# Side-chain replacements in a nanobody against a YCII-related protein

The target is a YCII-related domain-containing protein from Flavobacteriaceae.

Target sequence: MFIINFNFVKPIEEVNRFTEDHRNYISEQYNTGKFIIGGPKSPRTGGIVIANCDSKEEVYEILDKDPLIQKEVAEYSIIEFTPVMSTTDLNHYHQ

Starting nanobody, numbered sequentially along the chain: EVQLVESGGGLVKPGGSLRLSCAASGRTISDYNMAWFRQAPGKEREFVSAIRFTGFTGYADSVKGRFTISRDNAKNSLYLQMNSLRAEDTAVYYCAANNGYLMVRNEKNYEYWGQGTLVTVSS

The predicted pose of the binder on its target:
Amino acid sequence: MFIINFNFVKPIEEVNRFTEDHRNYISEQYNTGKFIIGGPKSPRTGGIVIANCDSKEEVYEILDKDPLIQKEVAEYSIIEFTPVMSTTDLNHYHQ
Amino acid sequence: EVQLVESGGGLVKPGGSLRLSCAASGRTISDYNMAWFRQAPGKEREFVSAIRFTGFTGYADSVKGRFTISRDNAKNSLYLQMNSLRAEDTAVYYCAANNGYLMVRNEKNYEYWGQGTLVTVSS
């Protein structure tokens, strides 16, 4: 599994111009089950998403199509981890 | 270890072009994000351009549309084509590499650095 860390690289006013397109794109990833949970950071310097993709290559392919990434108003980093503990409703992610 | 060596710097008139090269050795660069940074005299080093290991490219606003980053994994090399050069592009240009998991715009995320090549844009 992967933790995706988004950071804004432009002022929030410029980022907000692409937020609707970004939300639509991200919503598709939740609908396919590739993204599990996510939201904006506090303070709002970017966002966090937990992803269940088959490989890091799949994560990059998804992220590089994100409107915020395409418009260069955000960048990302990823952390790969092995899920071994969770609440009961997330047990099917365990490895 | 990755070792990086830049070349192609020199003196050019405003409006001119230069192509910088960065030869990597020790490891293949195929899994690395690669970037160019520059430092003008008396200024902090700044991001110029990056290419992720996936081929996704990014540019600083000041160079967008004038500079083109590319990589050749078979030659283990990174390139920067610089067109429409301006006096404010005068700097030492550095090639850098980081882990493909990291963000590309912050110099603190880069483990491997070249020694730099000087570009001077002057009449």

All structures and binding changes here come from computed predictions, not measurements.

## Trial 1: Y101H + M103K

Is there any binding penalty from Y101H + M103K?

Prediction: Yes, a large one, so the starting nanobody remains the working design. In the binder's CDR3 loop, Tyr101 packs against target Lys56 and Ile78 and hydrogen-bonds to Glu80, while Met103 lies across the target's strands at Asn5, Asn7 and Glu75 to Ser77. The variant has no reliable pose. Histidine's shorter reach or lysine's charge could be responsible.

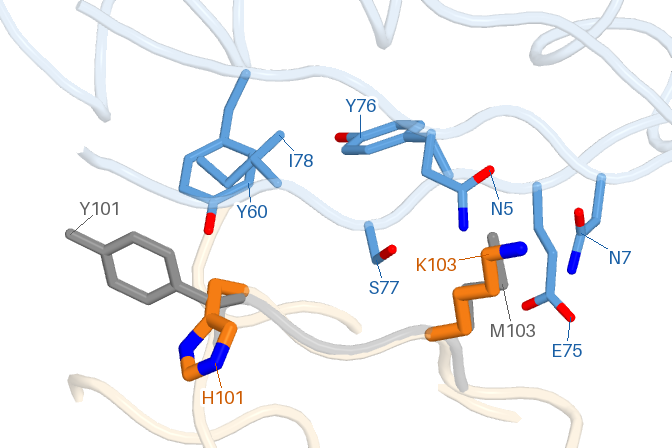
Y101H + M103K overlaid on the earlier pose, with old side chains gray, new ones orange, and target residues including Asn5, Tyr76 and Ile78 blue. These views use one predicted model apiece and draw its polar contacts as dashes; the text follows the consensus of the predictions, so the two can differ.

## Trial 2: F56L

Would F56L hurt how this binder sticks to the target?

Prediction: No, it should actually help, and F56L joins the working design. Phe56, in CDR2, rests against target helix residues Asp64, Ile69 and Gln70, whereas Leu56 keeps only Asp64. The smaller hydrophobic side chain may fit more easily, but the contacts alone do not explain the gain.

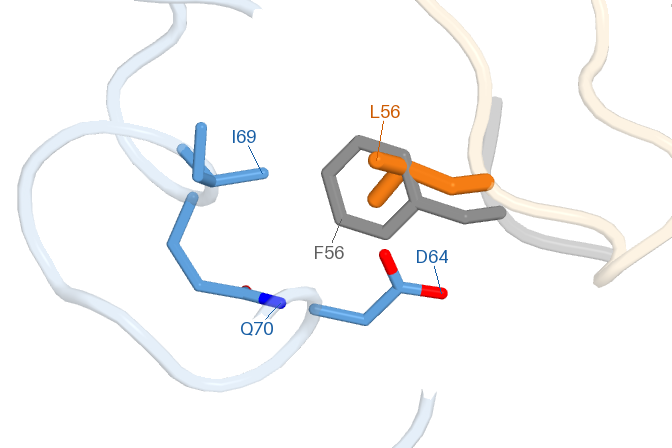
F56L beside target Asp64, Ile69 and Gln70.

## Trial 3: M103T

Does M103T reduce binding to the target?

Prediction: Yes, sharply, so methionine stays. In the working design, Met103 spans target Asn5 to Asn7 on one strand and Glu75 to Ser77 on another. With threonine, the binder cannot be placed with confidence. A short, branched side chain probably cannot cover the surface that long, flexible methionine does.

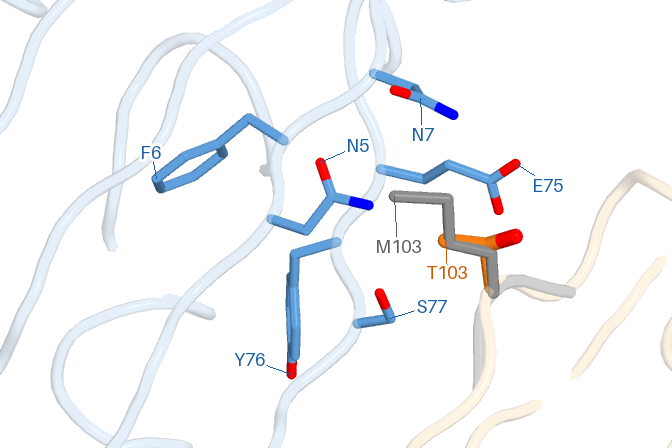
M103T overlaid on the earlier pose, near target Asn5 to Asn7 and Glu75 to Ser77.

## Trial 4: R52W + G58Y

True or false: R52W + G58Y would outperform the working design in binding the target.

Prediction: False, it would fall far short. In CDR2, Arg52 lies against target Tyr76 and hydrogen-bonds to it, while Gly58 only grazes target Glu72. No dependable complex emerges with the two large rings. Either might crowd the interface, and this trial cannot separate them.

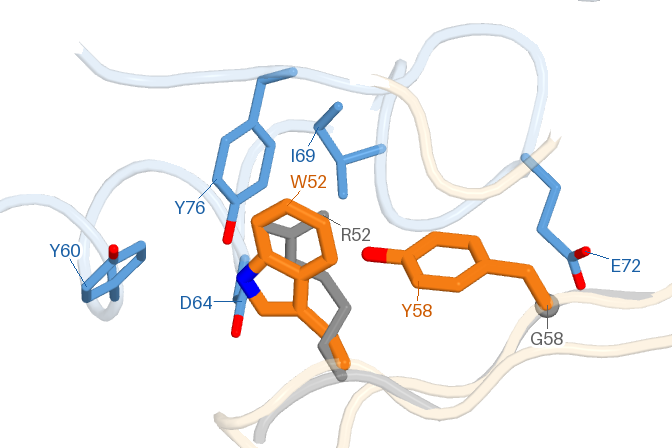
R52W + G58Y overlaid on the earlier pose, near target Tyr60, Glu72 and Tyr76.

## Trial 5: G100Y

G100Y: keep or toss, as far as binding goes?

Prediction: Toss; binding should worsen greatly. Gly100, in CDR3, brushes target Tyr60, and with tyrosine the binder's position becomes uncertain. Glycine has no side chain and allows unusual backbone angles, so it may let the loop approach the target helix where a ring would not fit.

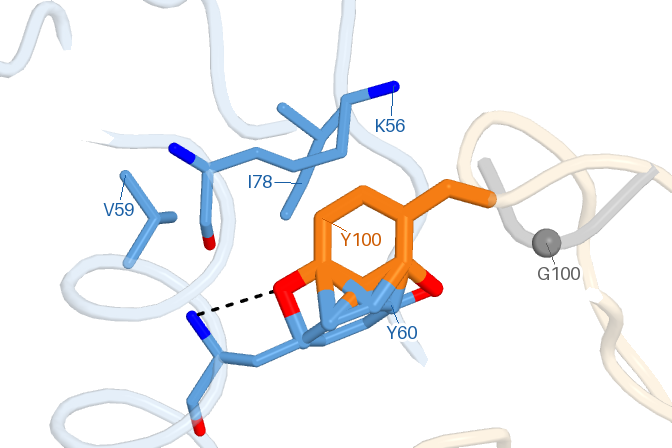
G100Y with target Lys56, Val59, Tyr60 and Ile78.

## Trial 6: L102F

In your view, is L102F a gain or a loss for binding?

Prediction: Seemingly a heavy loss. Leu102, in CDR3, makes only glancing contact with target Tyr76 and Ser77, yet phenylalanine leaves no convincing pose. Such light contact does not explain the result, though a rigid ring might disturb the binder's neighboring Tyr101 and Met103.

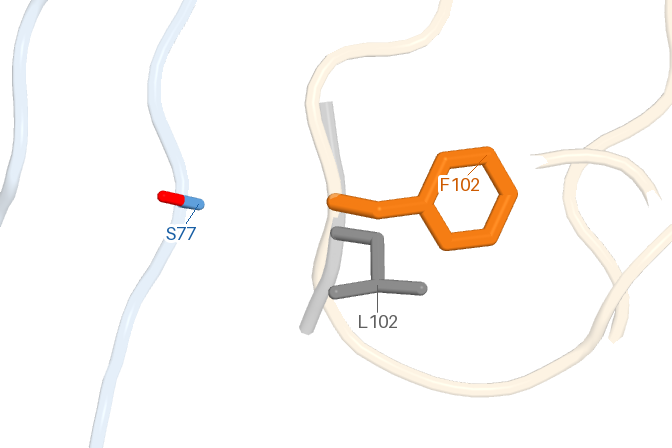
L102F beside target Ser77.

## Trial 7: R52S

Does R52S carry a binding penalty?

Prediction: Yes, a severe one, and Arg52 stays. Arginine offers target Tyr76 both a long surface to rest against and a hydrogen-bonding tip. The serine variant cannot be reliably positioned. Serine can form hydrogen bonds too, but is probably too short to reach this partner.

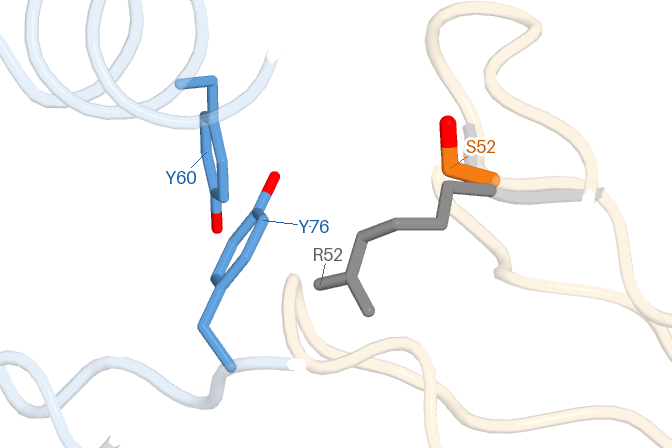
R52S overlaid on the earlier pose, near target Tyr60 and Tyr76.

## Trial 8: Y101R + M103Q

Would Y101R + M103Q hurt the binder's hold on the target?

Prediction: Yes, it is expected to hurt badly. Tyr101 sits against target Lys56, Tyr60 and Ile78, and Met103 covers the adjoining strands; the variant yields no trustworthy contacts. Arginine may be repelled by Lys56, and glutamine, though similar to methionine in length, is much more polar. Either could account for the loss.

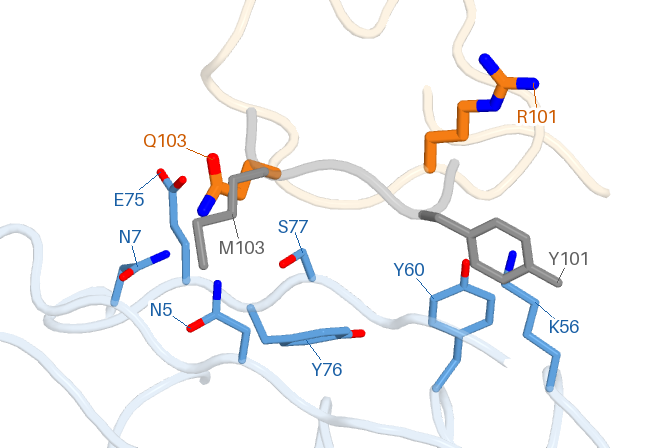
Y101R + M103Q with target residues including Asn5, Lys56, Tyr60 and Tyr76.

## Trial 9: I29L + G58Y

Does I29L + G58Y reduce binding?

Prediction: Yes, greatly. Ile29, in CDR1, has no consistent contact with the target, and Gly58 only skims target Glu72. As in trial 4, a variant carrying Tyr58 has no settled pose. That casts suspicion on bulk at position 58, although neither trial tests it alone.

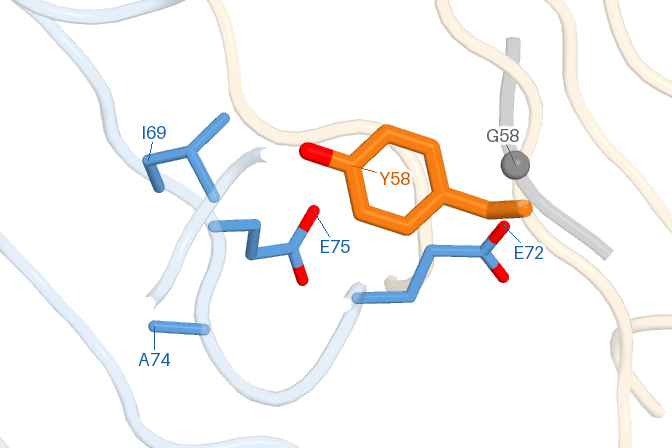
G58Y with target Ile69, Glu72, Ala74 and Glu75.

## Trial 10: R52F

True or false: R52F would bind the target better than the working design does.

Prediction: False, it would do far worse. Phenylalanine could in principle stack on target Tyr76, but its side chain cannot supply the hydrogen bond that Arg52 makes there. No clear binding arrangement emerges, which suggests that a flat surface alone is insufficient.

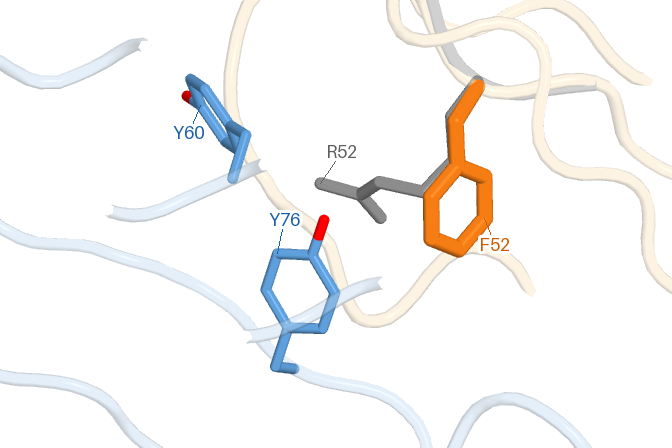
R52F overlaid on the earlier pose, near target Tyr60 and Tyr76.

## Trial 11: V104K

For binding, should V104K be kept or tossed?

Prediction: Tossed; binding should drop steeply. Val104, in CDR3, hydrogen-bonds through its backbone to target Glu75. Lysine has the same backbone and a charge that might seem to suit glutamate, yet the pose becomes unreliable. Branched valine favors an extended backbone and may help hold that bond in position.

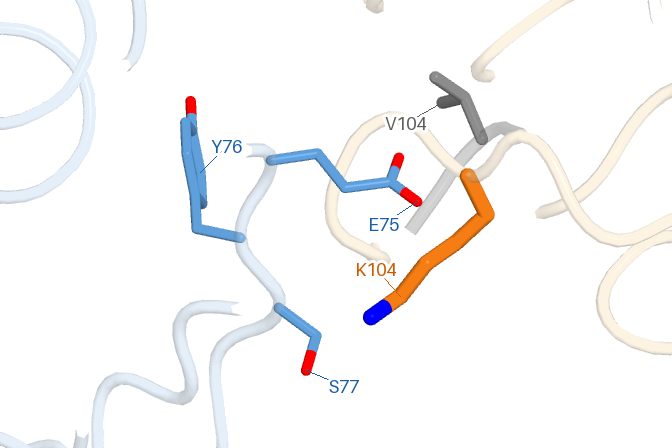
V104K overlaid on the earlier pose, near target Glu75, Tyr76 and Ser77.

## Trial 12: L102I + R105K

Would you call L102I + R105K a gain or a loss for binding?

Prediction: Apparently a large loss. Leu102 hardly meets the target, but Arg105, also in CDR3, packs against target Val9 and Glu75 and forms a salt bridge with Glu72. The variant's placement is uncertain. Lysine keeps the charge but lacks arginine's broad, flat tip, which may matter here; isoleucine's branching could also strain the loop.

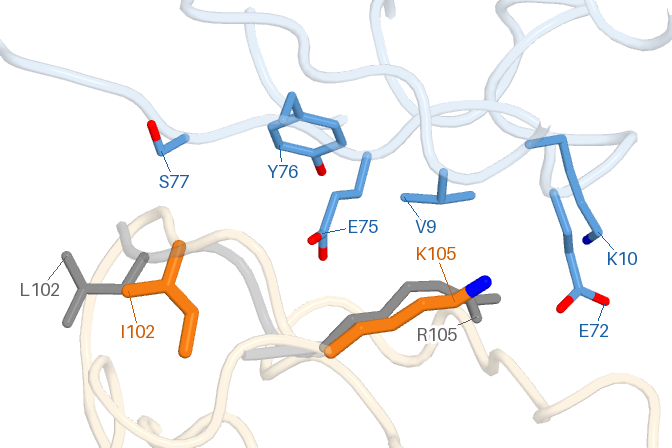
L102I + R105K overlaid on the earlier pose, near target Val9, Glu72, Glu75 and Ser77.

## Trial 13: T54Y + V104K

Any binding penalty from T54Y + V104K?

Prediction: Yes, a steep one. Thr54, in CDR2, touches target Tyr60 and hydrogen-bonds to Asp64, while Val104 bonds to target Glu75. The variant gives no credible pose. Tyrosine may be too large for this spot, but V104K is already very damaging alone, so the trial says little about position 54.

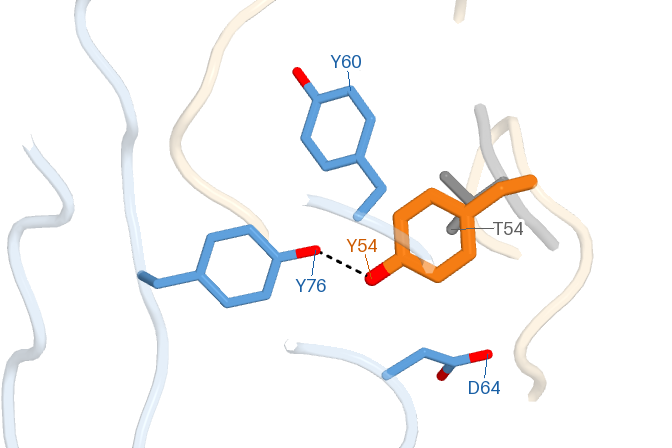
T54Y with target Tyr60, Asp64 and Tyr76.

## Trial 14: R52M

Would R52M weaken the binder's grip?

Prediction: Yes, it should weaken it greatly. Methionine retains much of arginine's length and flexibility but loses the charged tip and its capacity to hydrogen-bond with target Tyr76. The complex is again poorly defined. Together with serine and phenylalanine, this suggests that position 52 needs both reach and a polar end.

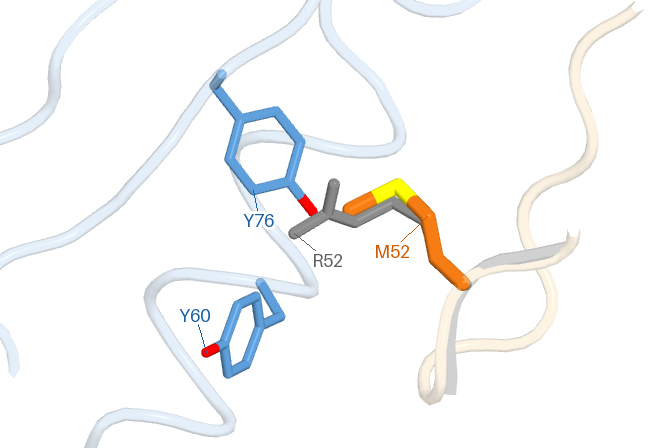
R52M overlaid on the earlier pose, near target Tyr60 and Tyr76.

## Trial 15: M103N

Does M103N lower binding to the target?

Prediction: Yes, by a wide margin, so the working design still carries only F56L. Asparagine might seem suited to target Asn5, Asn7 and Ser77, but it produces no dependable pose. Polar residues also offer packing surface, which Met103 probably covers better than a short amide can.

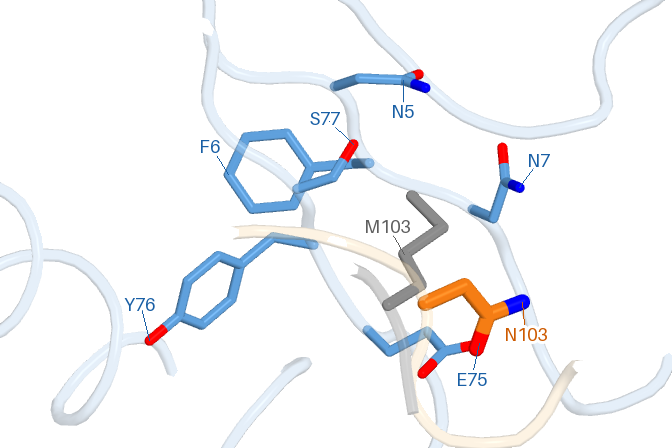
M103N overlaid on the earlier pose, near target Asn5 to Asn7 and Glu75 to Ser77.

## Trial 16: N109D

True or false: N109D would outperform the working design in binding.

Prediction: True, and by a lot, so N109D is carried forward with F56L. Neither asparagine nor aspartate at this CDR3 position makes lasting contact with the target. Meanwhile, binder Tyr101 loses its packing against target Lys56 and Ile78 and its hydrogen bond to Glu80. The contacts do not explain the improvement; perhaps the new negative charge steadies the loop from within.

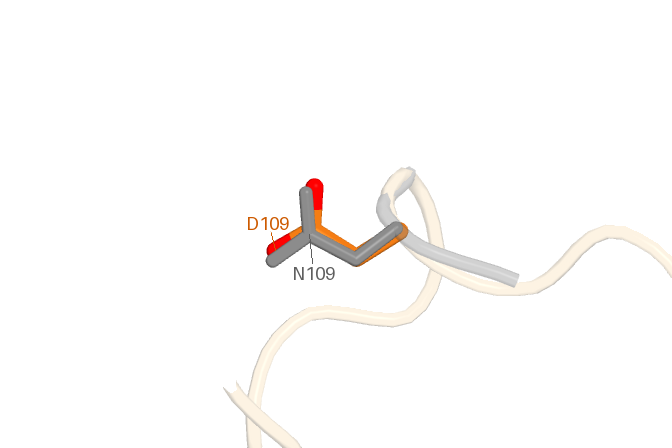
N109D, with no target residue close enough to be drawn.

## Trial 17: Y59W

Y59W: keep or toss, judged on binding?

Prediction: Toss; binding should be much worse. Tyr59, in CDR2, makes a backbone hydrogen bond to target Glu72, which Trp59 scarcely reaches. The salt bridge from binder Lys64 to Glu72 also disappears, although binder Tyr101 gains contact with target Tyr60. The larger ring may shift this edge of the binder, showing how a side chain can matter even when its backbone makes the bond.

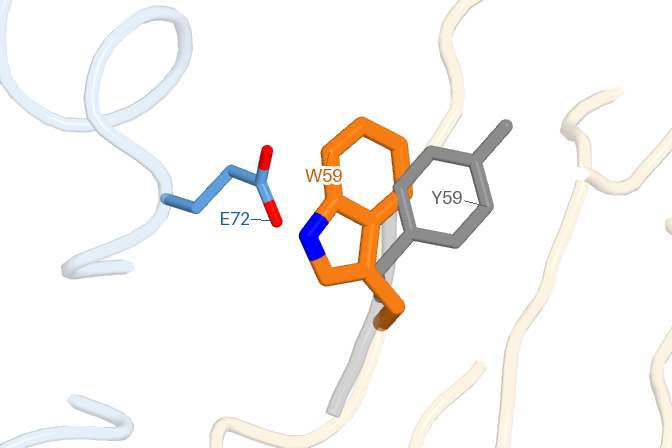
Y59W beside target Glu72.

## Trial 18: M103T

With Asp109 now in the binder, do you expect M103T to be a gain or a loss?

Prediction: Seemingly a loss, though milder than in trial 3, and Met103 stays. Thr103 still meets target Glu75 and Ser77 but gives up Asn5, Phe6, Asn7 and Tyr76. Binder Tyr101 regains its packing against target Lys56 and Ile78, apparently without making up the difference. This supports the idea that spanning both strands takes a longer side chain.

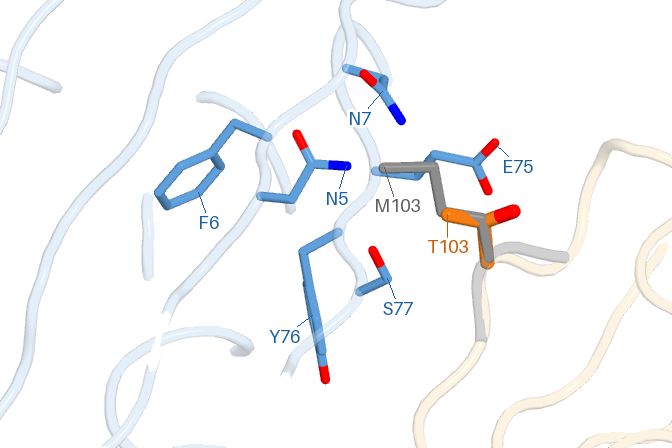
M103T with target Asn5 to Asn7 and Glu75 to Ser77.

## Trial 19: F53I + L102K

Is there a binding penalty from F53I + L102K?

Prediction: None; it should be a bonus, and both replacements enter the working design. In CDR2, Ile53 rests on target Tyr60 as Phe53 does, while Lys102, like leucine, only grazes target Tyr76 and Ser77.

The contacts change elsewhere. Binder Thr54 gains packing against target Asp64, Gly100 gains a backbone hydrogen bond to target Tyr60, and Tyr101 meets target Lys56 again. Binder Arg105 also no longer sits near the like charge of target Lys10. The loops may be seated better, but neither replacement can be credited alone.

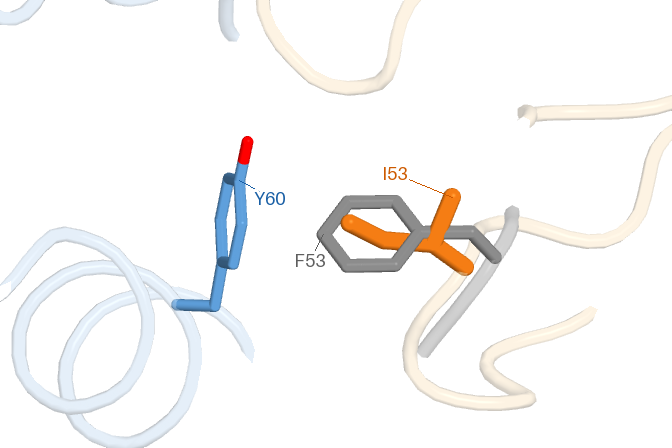
F53I beside target Tyr60.

## What the predictions favor

The best design in the series carries F53I + L56 from F56L, along with L102K + N109D, and its predicted binding is far better than that of the starting nanobody.

Final sequence: EVQLVESGGGLVKPGGSLRLSCAASGRTISDYNMAWFRQAPGKEREFVSAIRITGLTGYADSVKGRFTISRDNAKNSLYLQMNSLRAEDTAVYYCAANNGYKMVRNEKDYEYWGQGTLVTVSS

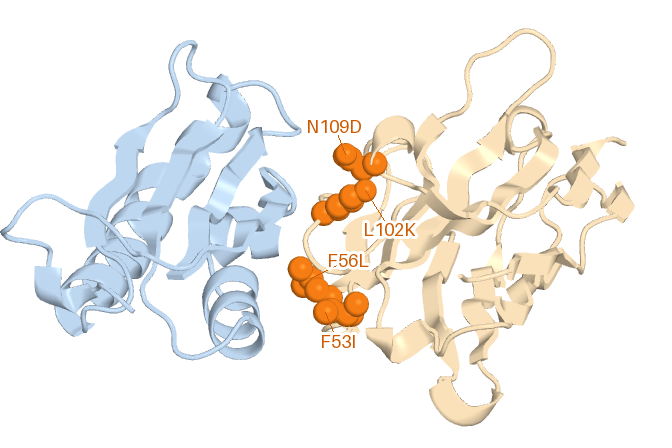
The whole final complex, with the target pale blue, the binder pale orange, and side chains that differ from the start as orange spheres.

Along the target's strands, the predictions favor a CDR3 that combines backbone bonds with broad packing. Tyr101 pairs its backbone with target Ile78 and, in the final complex, packs against Lys56 and Ile78 and hydrogen-bonds to Glu80. Long, nonpolar Met103 bridges two strands. Val104 and Arg105 both make backbone bonds to target Glu75.

At target Tyr76, the favored partner is Arg52, with its long reach and polar tip. Against target Tyr60 and Asp64, compact residues do well: Ile53, Thr54, Leu56 and Gly100. The target's charged loops are met by opposite charges, with binder Asp61 at Lys10 and binder Lys64 and Arg105 at Glu72, which also bonds to the backbone of binder Tyr59. Aspartate is favored at binder position 109 despite having no steady contact.

The predictions argue against short polar residues at binder position 103, small or purely hydrophobic substitutes for Arg52, lysine at 104, and added aromatic bulk at 59, 100, 102 and possibly 58.